Notes on a 64-residue minibinder for 3-ketoacyl-ACP reductase

The feature that stands out in this site is a single aspartate on a target helix, a negative charge set among mostly oily neighbours. The target is 3-ketoacyl-ACP reductase from Alphaproteobacteria, an enzyme of bacterial fatty acid synthesis, and the chain used here may be only one domain of it. Every structure and binding effect on this page is calculated, not measured at the bench.

Target sequence: MDLQLTGKKALVTGSTRGIGLAIAERLALEGADVAICARSGDAVEDAVKALESKGGKAWGRSVDVKDPAALRSWVESAAAALGGVDILVANASALSFGLSIEAFQSAFDVDLIHTVTAVEAVIPHL
Starting binder sequence: HNGIYRNVIYPGEGVLNVVSPNASEEYARRLLEALREALGDRAEVRVRRAPPDVAEIIARSLSQ

In silico complex, binder last:
């Protein structure tokens, strides 16, 4: 199916390995320009090269998404690099919900804080 | 349990759309509440579990 994302600008957090990278690569294959982040600068560099081979513009920075100021700064820089934002994928999230209510609430809060921070930063650029 | 949640956020139809395709109904409700509390009047938020175009991107990506 052709999703017609040519010219769309996508930001993907936690996107240099695993499921996050697969998402970023698929968006690029569908024609989107993609901005990525992860903690490792080397992983970001490798992922940007892989994404550039898919046809769209790719851009990335090393970011600790658990640091709200750094995450917000990354959103601003990514929007500038791509020339706007159409899609945000908040993927850098808690790894599991435990079997207890406390573990579930803790994982939800981590996932939520990262998502809310990225959304707040991206709204001016949508 | 993996607990992997992906949230796809994009503007449209006067609202901020949030697609959370693997979310339980409770997670989606709590996410909507948290976003409304955080954003206030800055945006009207709608959380959906499966809009076709965006959900298909997420679903196809996750199946690889």
């Amino acid at each position: 199916m052709d999703l017609q994302l040519t010219g769309k600008k996508a930001l993907v957090t936690g996107s240099t390995r695993g499921i996050g990278l697969a998402i970023a690569e698929r968006l690029a294959l569908e024609g989107a320009d993609v901005a990525i982040c992860a903690r490792s600068g080397d992983a970001v560099e490798d992922a940007v090269k892989a994404l550039e081979s898919k046809g769209g513009k790719a851009w990335g920075r090393s970011v600790d998404v658990k640091d709200p100021a750094a995450l917000r700064s990354w959103v601003e820089s990514a929007a500038a690099a791509l020339g706007g934002v159409d899609i945000l994928v908040a993927n850098a999230s808690a790894l599991s919900f435990g079997l207890s209510i406390e573990a579930f609430q803790s994982a939800f809060d981590v996932d939520l804080i990262h998502t809310v921070t990225a959304v707040e930063a991206v709204i001016p650029h949508l | 349990h993996n607990g992997i949640y992906r949230n796809v956020i994009y503007p449209g139809e006067g609202v901020l759309n949030v697609v959370s395709p693997n979310a339980s109904e409770e997670y989606a409700r709590r996410l909507l509440e948290a976003l409304r509390e955080a954003l206030g009047d800055r945006a009207e938020v709608r959380v959906r579990r499966a809009p076709p175009d965006v959900a298909e991107i997420i679903a196809r990506s996750l199946s690889q």

That aspartate is the target's D111. Around it on the same helix lie F108, L112, T115, V116 and V119, with E120 and I123 further along. Beside the helix runs a target strand, I87 to A90, and beyond that are I19, I23 and L27 and the loop residues M1, L3 and L5.

The starting binder meets this surface with three elements. Its first strand pairs with the target strand: N7 and I9 form backbone hydrogen bonds with the target's A90 and L88. Its first helix lays Y27, R30, L31, L35 and L39 along the target helix, and Y27 also hydrogen-bonds to D111. Its second helix brings I57 and L62 to the target's L3 and I19. In each step below, mutations are made to the current best design, called the baseline.

Step 1 makes two mutations in the first strand, N7->F and P11->Y. Together they are predicted to diminish binding, and the baseline stays as it is. In the baseline, N7 hydrogen-bonds to the target's T115 as well as pairing with A90, while P11 rests on L126. The model finds no dependable placement for the variant, so its contacts can't be read. One likely factor is that phenylalanine is bulkier than asparagine and its side chain cannot hydrogen-bond to T115.

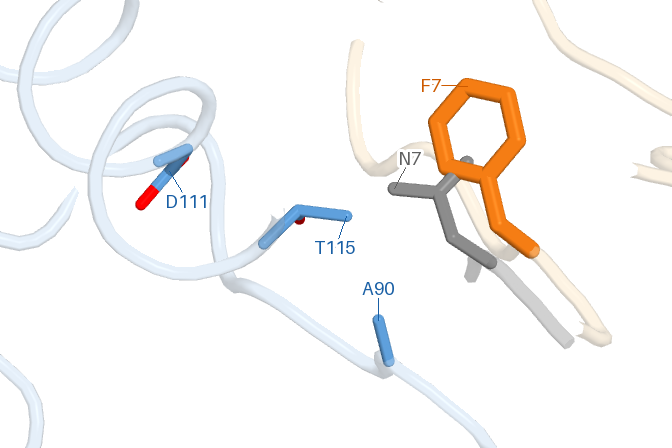
Close-up of N7->F, with the old side chain gray, the new one orange, and the target's A90, D111 and T115 blue. Each close-up shows one of several predicted models, with close polar atoms joined by dashes; the text goes by what most predictions agree on, which may be fewer bonds.

Step 2 combines P21->V in the second strand, A59->W in the second helix and S63->N near the chain's end. The set is predicted to boost binding, and all three mutations enter the baseline. None of the old residues has a steady contact with the target. Now W59 covers the target's M1 and its side chain hydrogen-bonds to the backbone of D2, N63 grazes Q4 and L5, and V21 still touches nothing steadily. The gain probably owes something to the large aromatic surface of W59, though the three are not tested apart.

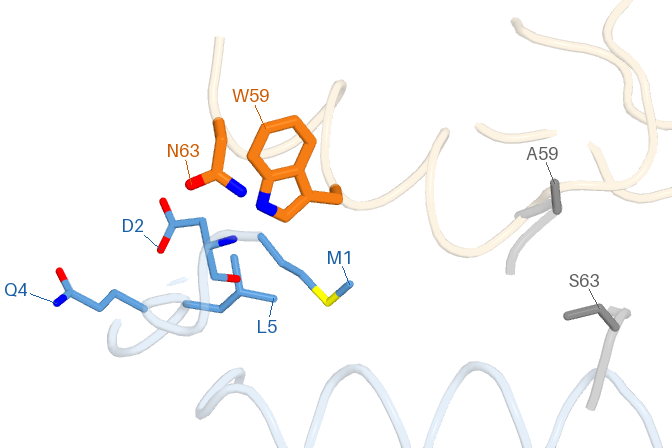
Close-up of A59->W and S63->N near the target's M1, D2, Q4 and L5, with the old binder laid onto the new pose.

Step 3 changes the binder's leading edge: N2->P and Y5->P in the loop, and R6->W at the start of the first strand. The trio is predicted to boost binding and is carried forward. R6 sits against the target's I19 and N91; W6 keeps both and adds I23 and V89. P5 keeps only a light touch on D111, where Y5 packed firmly, and residue 2 has no steady contact before or after. A plausible reason is that a broad aromatic ring suits this oily patch better than a charged arginine, but the prolines may contribute too.

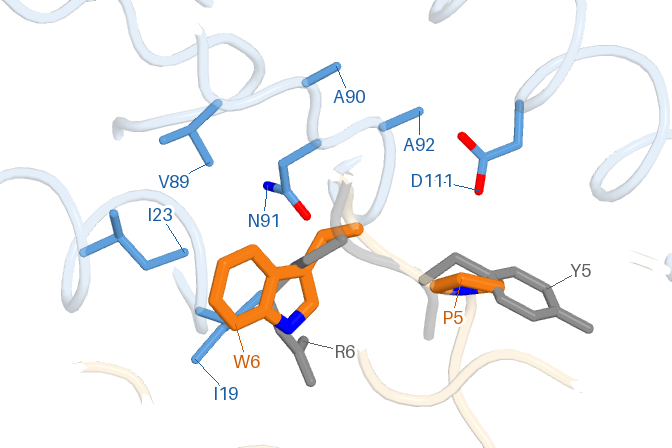
Close-up of R6->W and Y5->P, with the target's I19, I23, V89, A90, N91, A92 and D111 drawn.

Step 4 is a single mutation in the second helix, I58->L. On its own it is predicted to boost binding, so L58 joins the baseline. Both side chains pack on the target's L3 and L27. The one recorded difference is nearby, where the backbone of L62 gains a hydrogen bond to the target's K8. Leucine and isoleucine are equally oily and the same size, so the shape of the side chain is the likely cause, perhaps by letting the helix settle slightly differently.

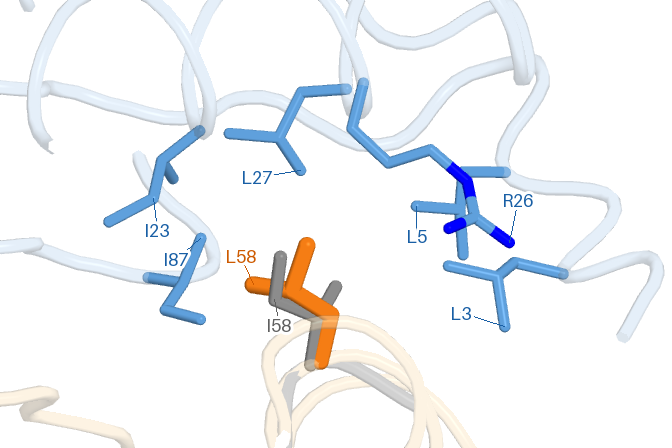
Close-up of I58->L, with the target's L3, L5, I23, R26, L27 and I87 drawn.

Step 5 brings I9->Y in the first strand, with A55->F and L62->S in the second helix. Binding is predicted to diminish sharply, and the baseline is kept. I9 pairs with the backbone of the target's L88 and packs on L88 and V119; Y9 loses all of that and lies on L27 instead. S62 gives up L62's contacts with L5, K8, D86 and I87, and F55 finds no steady partner. The whole binder shifts its pose, so no one mutation can be blamed, though small, polar serine is a poor stand-in for leucine on an oily surface.

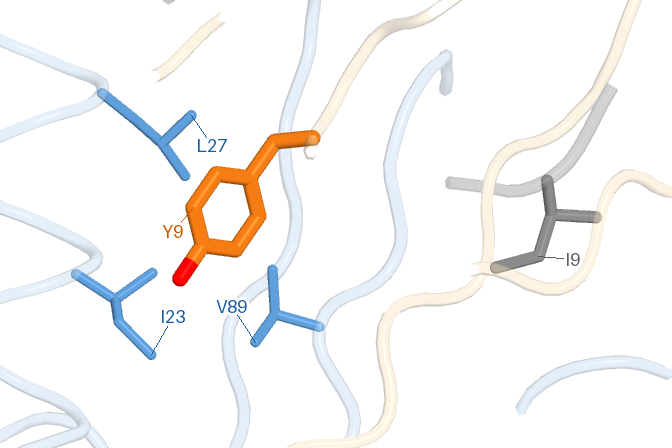
Close-up of I9->Y near the target's I23, L27 and V89, with the old binder laid onto the new pose.

Step 6 alters three neighbours on the first helix: L31->M, A38->H and L39->W. The combination is predicted to diminish binding by a wide margin and is not adopted. M31 holds on to the target's L112 and T115. Further along, H38 moves from E120 to V116, W39 keeps I123 but loses E120, and the salt bridge between the binder's R42 and E120 disappears. The larger side chains at 38 and 39 may crowd the region around E120, but the three changes are not separated.

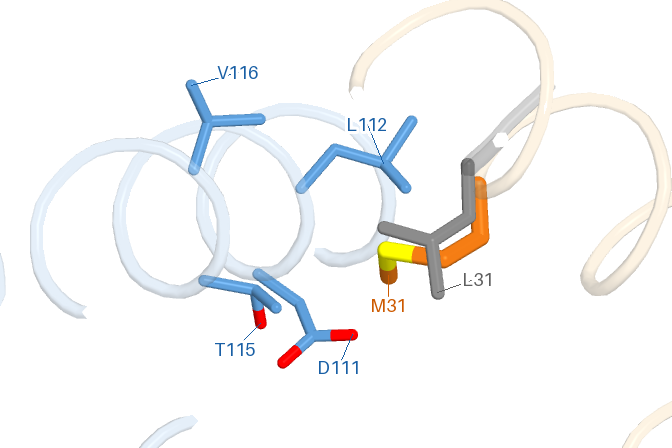
Close-up of L31->M, with the target's D111, L112, T115 and V116 drawn.

Step 7 rewrites the start of the first strand with W6->R, N7->L and V8->R. A large drop in binding is predicted, and the baseline does not change. There, W6 covers I19, I23, V89 and N91 of the target, N7 bonds to A90 and T115, and V8 lies on I87. The variant has no trustworthy modelled position. Two added positive charges facing mostly oily residues are a reasonable suspect.

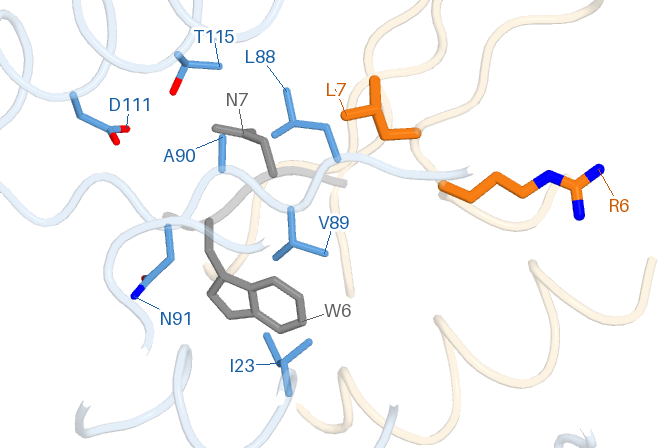
Close-up of N7->L and W6->R, with the variant laid onto the earlier design's pose and the target's I23, L88, V89, A90, N91, D111 and T115 drawn.

Step 8 pairs V8->I in the first strand with E26->F at the start of the first helix. The pair is predicted to diminish binding and is dropped. I8 rests on the target's I87 just as V8 does, and F26 packs on F108, which E26 only grazes. Meanwhile Y27 loses both its packing and its hydrogen bond at D111, and I4 also leaves D111. The added bulk of F26 may disturb its neighbour Y27, though V8->I cannot be ruled out as a cause.

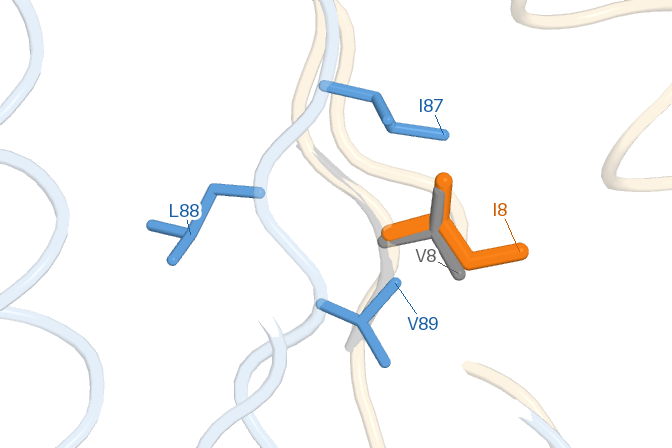
Close-up of V8->I, with the target's I87, L88 and V89 drawn.

Step 9 joins I9->M in the first strand to A34->S and L35->Q in the first helix. It is predicted to diminish binding severely, so the baseline stands. I9 and L35 both pack on the target's V119, L35 also covers V116, and A34 sits lightly beside V116. With the changes, the prediction cannot say where the binder sits. Glutamine's polar side chain is a poor match for two valines, which may be part of the trouble.

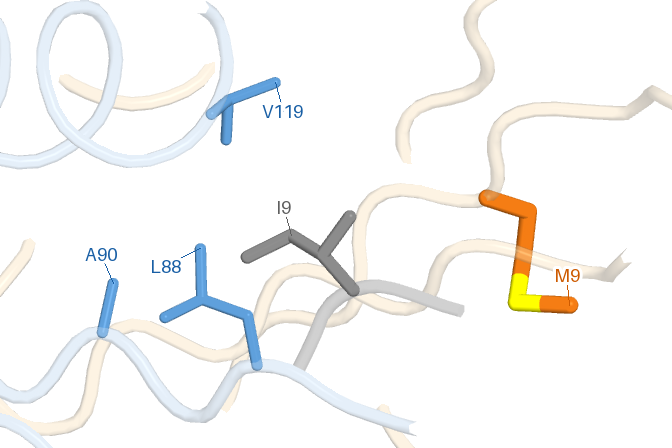
Close-up of I9->M, with the variant laid onto the earlier design's pose and the target's L88, A90 and V119 drawn.

Step 10 tries A34->V and L35->M in the first helix and L62->F in the second. The three together are predicted to diminish binding, and none is kept. Yet most contacts hold or grow: V34 packs more firmly on the target's V116, M35 keeps V116 and V119, and F62 adds L27 to its partners. The losses are the contact between I4 and D111 and the backbone hydrogen bond from residue 62 to K8. These contacts do not clearly explain the result.

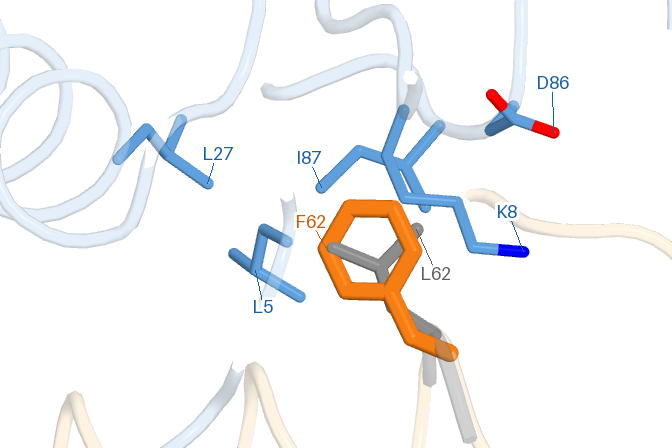
Close-up of L62->F, with the target's L5, K8, L27, D86 and I87 drawn.

Step 11 is another single mutation, L58->V in the second helix. It is predicted to diminish binding, and L58 stays. Leucine packs on the target's L3 and L27, whereas valine holds neither steadily. Nearby, W59 loses M1, and L62 loses K8 along with its backbone hydrogen bond. Valine's shorter side chain probably fails to fill the space, loosening this end of the helix.

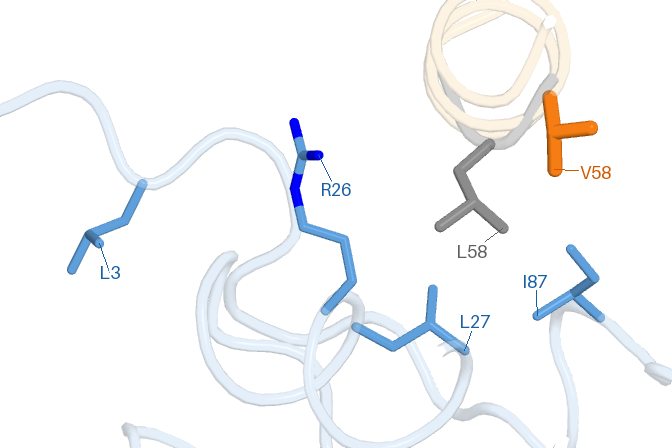
Close-up of L58->V, with the target's L3, R26, L27 and I87 drawn.

Step 12 takes R30->A and L31->F in the first helix with V54->S in the second. Binding is predicted to diminish strongly, and the baseline is retained. R30 packs on the target's F108 and L112 and forms a salt bridge with D109; A30 keeps only F108. F31 still covers L112 and T115, but S54 no longer reaches I23 as V54 does, and W6 and L58 each lose a contact. Shortening one side chain and making another polar likely costs oily packing, with the shares unknown.

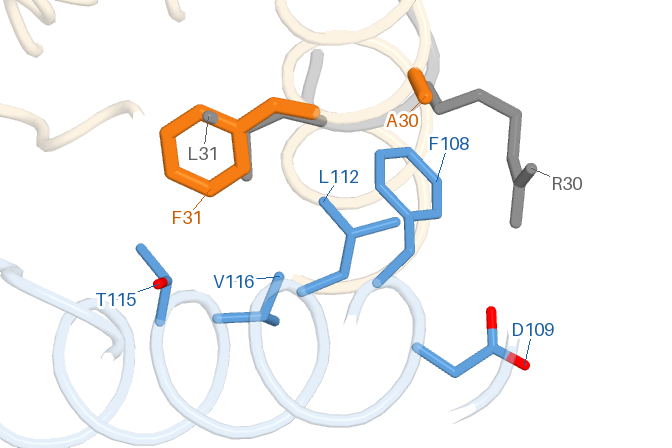
Close-up of L31->F and R30->A, with the target's F108, D109, L112, T115 and V116 drawn.

Step 13 replaces Y27->F in the first helix and S61->A in the second. The pair is predicted to boost binding, and both become part of the baseline. F27 still packs on the target's F108, D111 and L112 but gives up the hydrogen bond to D111, and A61 grazes I87 as S61 does. Elsewhere I4 moves from D111 to F97, and the salt bridge between R30 and D109 is lost. The contacts alone would not forecast a gain; perhaps less polar side chains suit these partly oily surroundings.

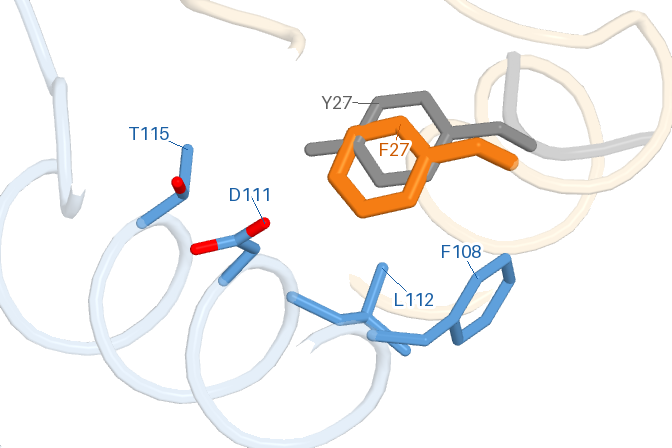
Close-up of Y27->F, with the target's F108, D111, L112 and T115 drawn.

Step 14 sets L31->F and A38->Q in the first helix beside L58->R in the second. A steep fall in binding is predicted, and the baseline is unchanged. There, L31 covers the target's L112 and T115, A38 lies on E120, and L58 fills in against L3 and L27. No reliable pose emerges for the variant. A charged arginine in place of L58, next to two leucines, is a likely contributor.

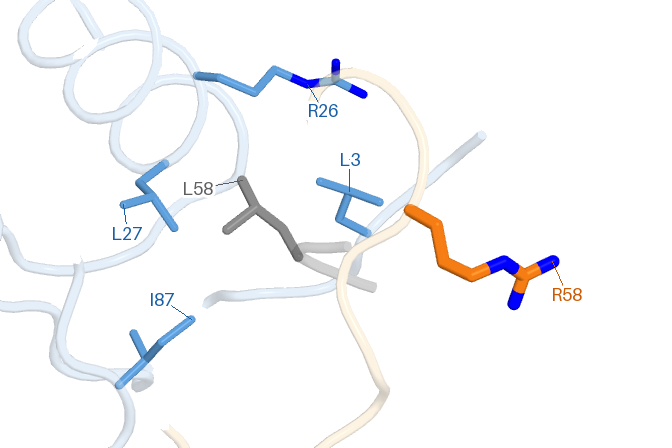
Close-up of L58->R, with the variant laid onto the earlier design's pose and the target's L3, R26, L27 and I87 drawn.

Step 15 enlarges or alters three contact points: W6->Y in the first strand, and L31->Y and A34->F in the first helix. Together they are predicted to diminish binding greatly, and they are set aside. In the baseline W6 packs on the target's I19, I23 and N91, L31 on L112 and T115, and A34 lies close to V116. The variant's placement is too uncertain to interpret. Swapping small A34 for a large ring may leave too little room against the target helix.

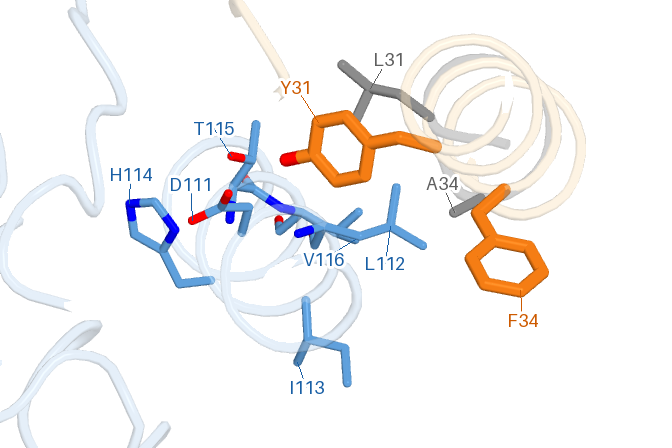
Close-up of L31->Y and A34->F, with the variant laid onto the earlier design's pose and the target's D111, L112, I113, H114, T115 and V116 drawn.

Step 16 tests L62->W alone, near the end of the second helix. It is predicted to diminish binding, so L62 remains. Leucine packs on the target's L5, D86 and I87; tryptophan keeps L5 and I87 and trades D86 for K8, while W6 gains V89. Contact is hardly reduced, so the contacts give no clear reason, though tryptophan may simply be too large here.

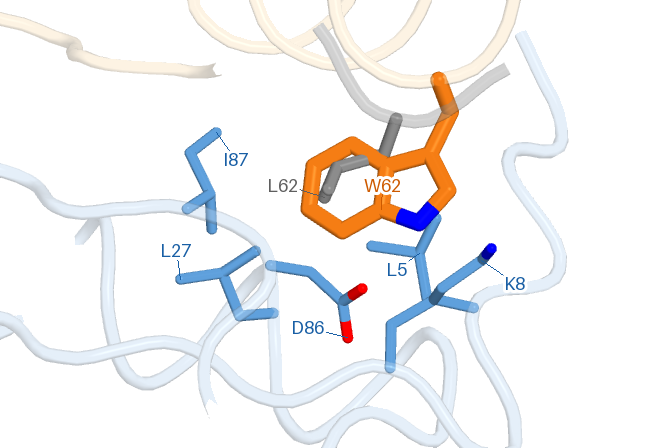
Close-up of L62->W, with the target's L5, K8, L27, D86 and I87 drawn.

Step 17 puts A38->P and L39->Y in the first helix and N63->D near the chain's end. This set is predicted to diminish binding heavily and is rejected. P38 only brushes the target's E120, Y39 keeps I123 but loses E120, and D63 no longer grazes L3 and L5. The salt bridge between R42 and E120 goes too. Proline tends to disrupt helices, which could account for much of this, but the other two changes are not excluded.

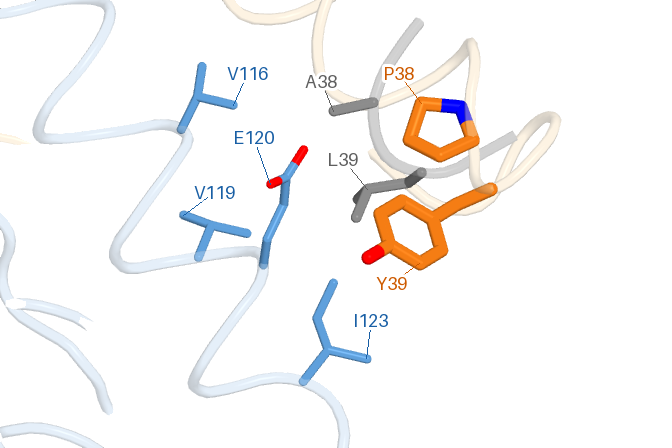
Close-up of L39->Y and A38->P, with the target's V116, V119, E120 and I123 drawn.

Step 18 changes the first helix at three points, F27->L, L31->Q and A38->E. Binding is predicted to diminish drastically, and the baseline holds. In it, F27 packs on the target's F108, D111 and L112, L31 on L112 and T115, and A38 on E120. The altered helix has no well-defined modelled fit. Placing E38 near the target's E120 sets two negative charges close together, a probable penalty.

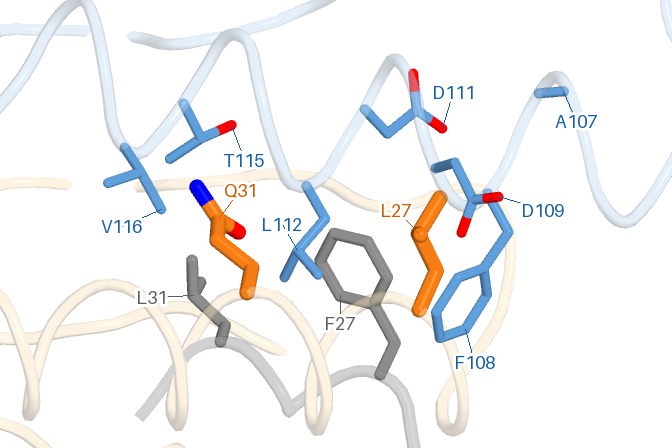
Close-up of F27->L and L31->Q, with the variant laid onto the earlier design's pose and the target's A107, F108, D109, D111, L112, T115 and V116 drawn.

Step 19 returns two positions to earlier residues, F27->Y and L58->I, and adds N63->S. It is predicted to leave binding about the same, so the baseline is not replaced. Y27 regains the hydrogen bond to the target's D111 and still packs on F108 and L112, I58 keeps L3 and L27, and S63 loses the faint touches of N63. R30 recovers its salt bridge with D109 but no longer packs on F108. Polar gains and packing losses may roughly cancel.

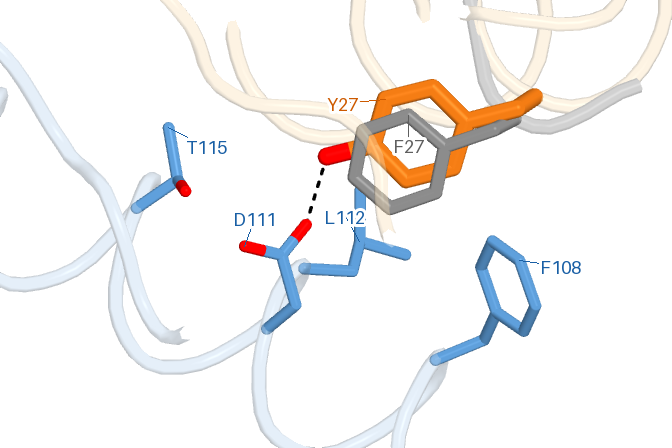
Close-up of F27->Y, with the target's F108, D111, L112 and T115 drawn.

The best design is therefore the baseline set at step 13, which combines the mutations of steps 2, 3, 4 and 13. It is predicted to bind far better than the starting design.

Final binder sequence: HPGIPWNVIYPGEGVLNVVSVNASEEFARRLLEALREALGDRAEVRVRRAPPDVAEILWRALNQ

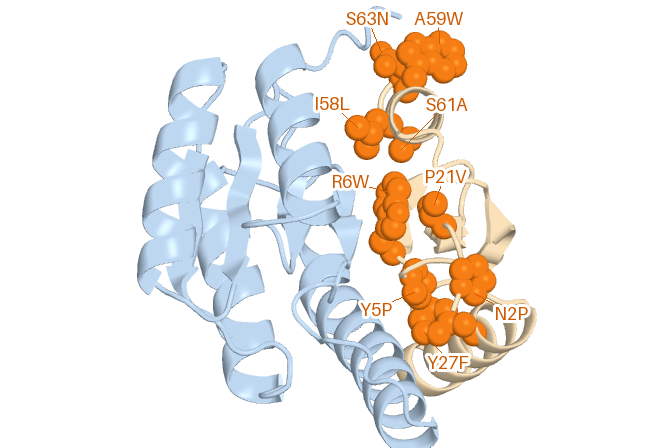
The whole final complex, with the target pale blue, the binder pale orange, and the side chains that differ from the start shown as orange spheres.

What does this target want from a binder? The predictions favor a first strand that pairs with the target's L88 and A90 through N7 and I9. Every replacement tried at either position comes with a predicted loss, always alongside other mutations. At position 6 they favor tryptophan, whose wide ring covers I19 and I23; arginine and tyrosine both appear in sets that fare much worse.

Along the first helix, the predictions favor leucine at 31, 35 and 39, facing L112 through I123. Methionine, aromatic and polar substitutes there all sit in losing sets, though none is tested alone. Small alanines at 34 and 38 look best left as they are, and R42 is worth keeping for its salt bridge with E120, which vanishes in two of the heavily weakened variants. At 27, an aromatic ring against F108 and L112 appears to matter more than a hydrogen bond to D111, since phenylalanine and tyrosine come out close.

On the second helix, position 58 has the clearest evidence. Leucine improves on isoleucine and valine falls short, each as a lone change, although isoleucine costs little in a later mixed set. Position 62 also favors leucine: tryptophan alone is worse, and phenylalanine and serine appear in losing sets. W59 is a promising cover for M1, with its share of the gain unproven.

In short, the predictions favor well-fitted oily side chains over this surface, and advise against adding charge at 6, 8 or 58, proline at 38, or extra bulk where the fit is already close.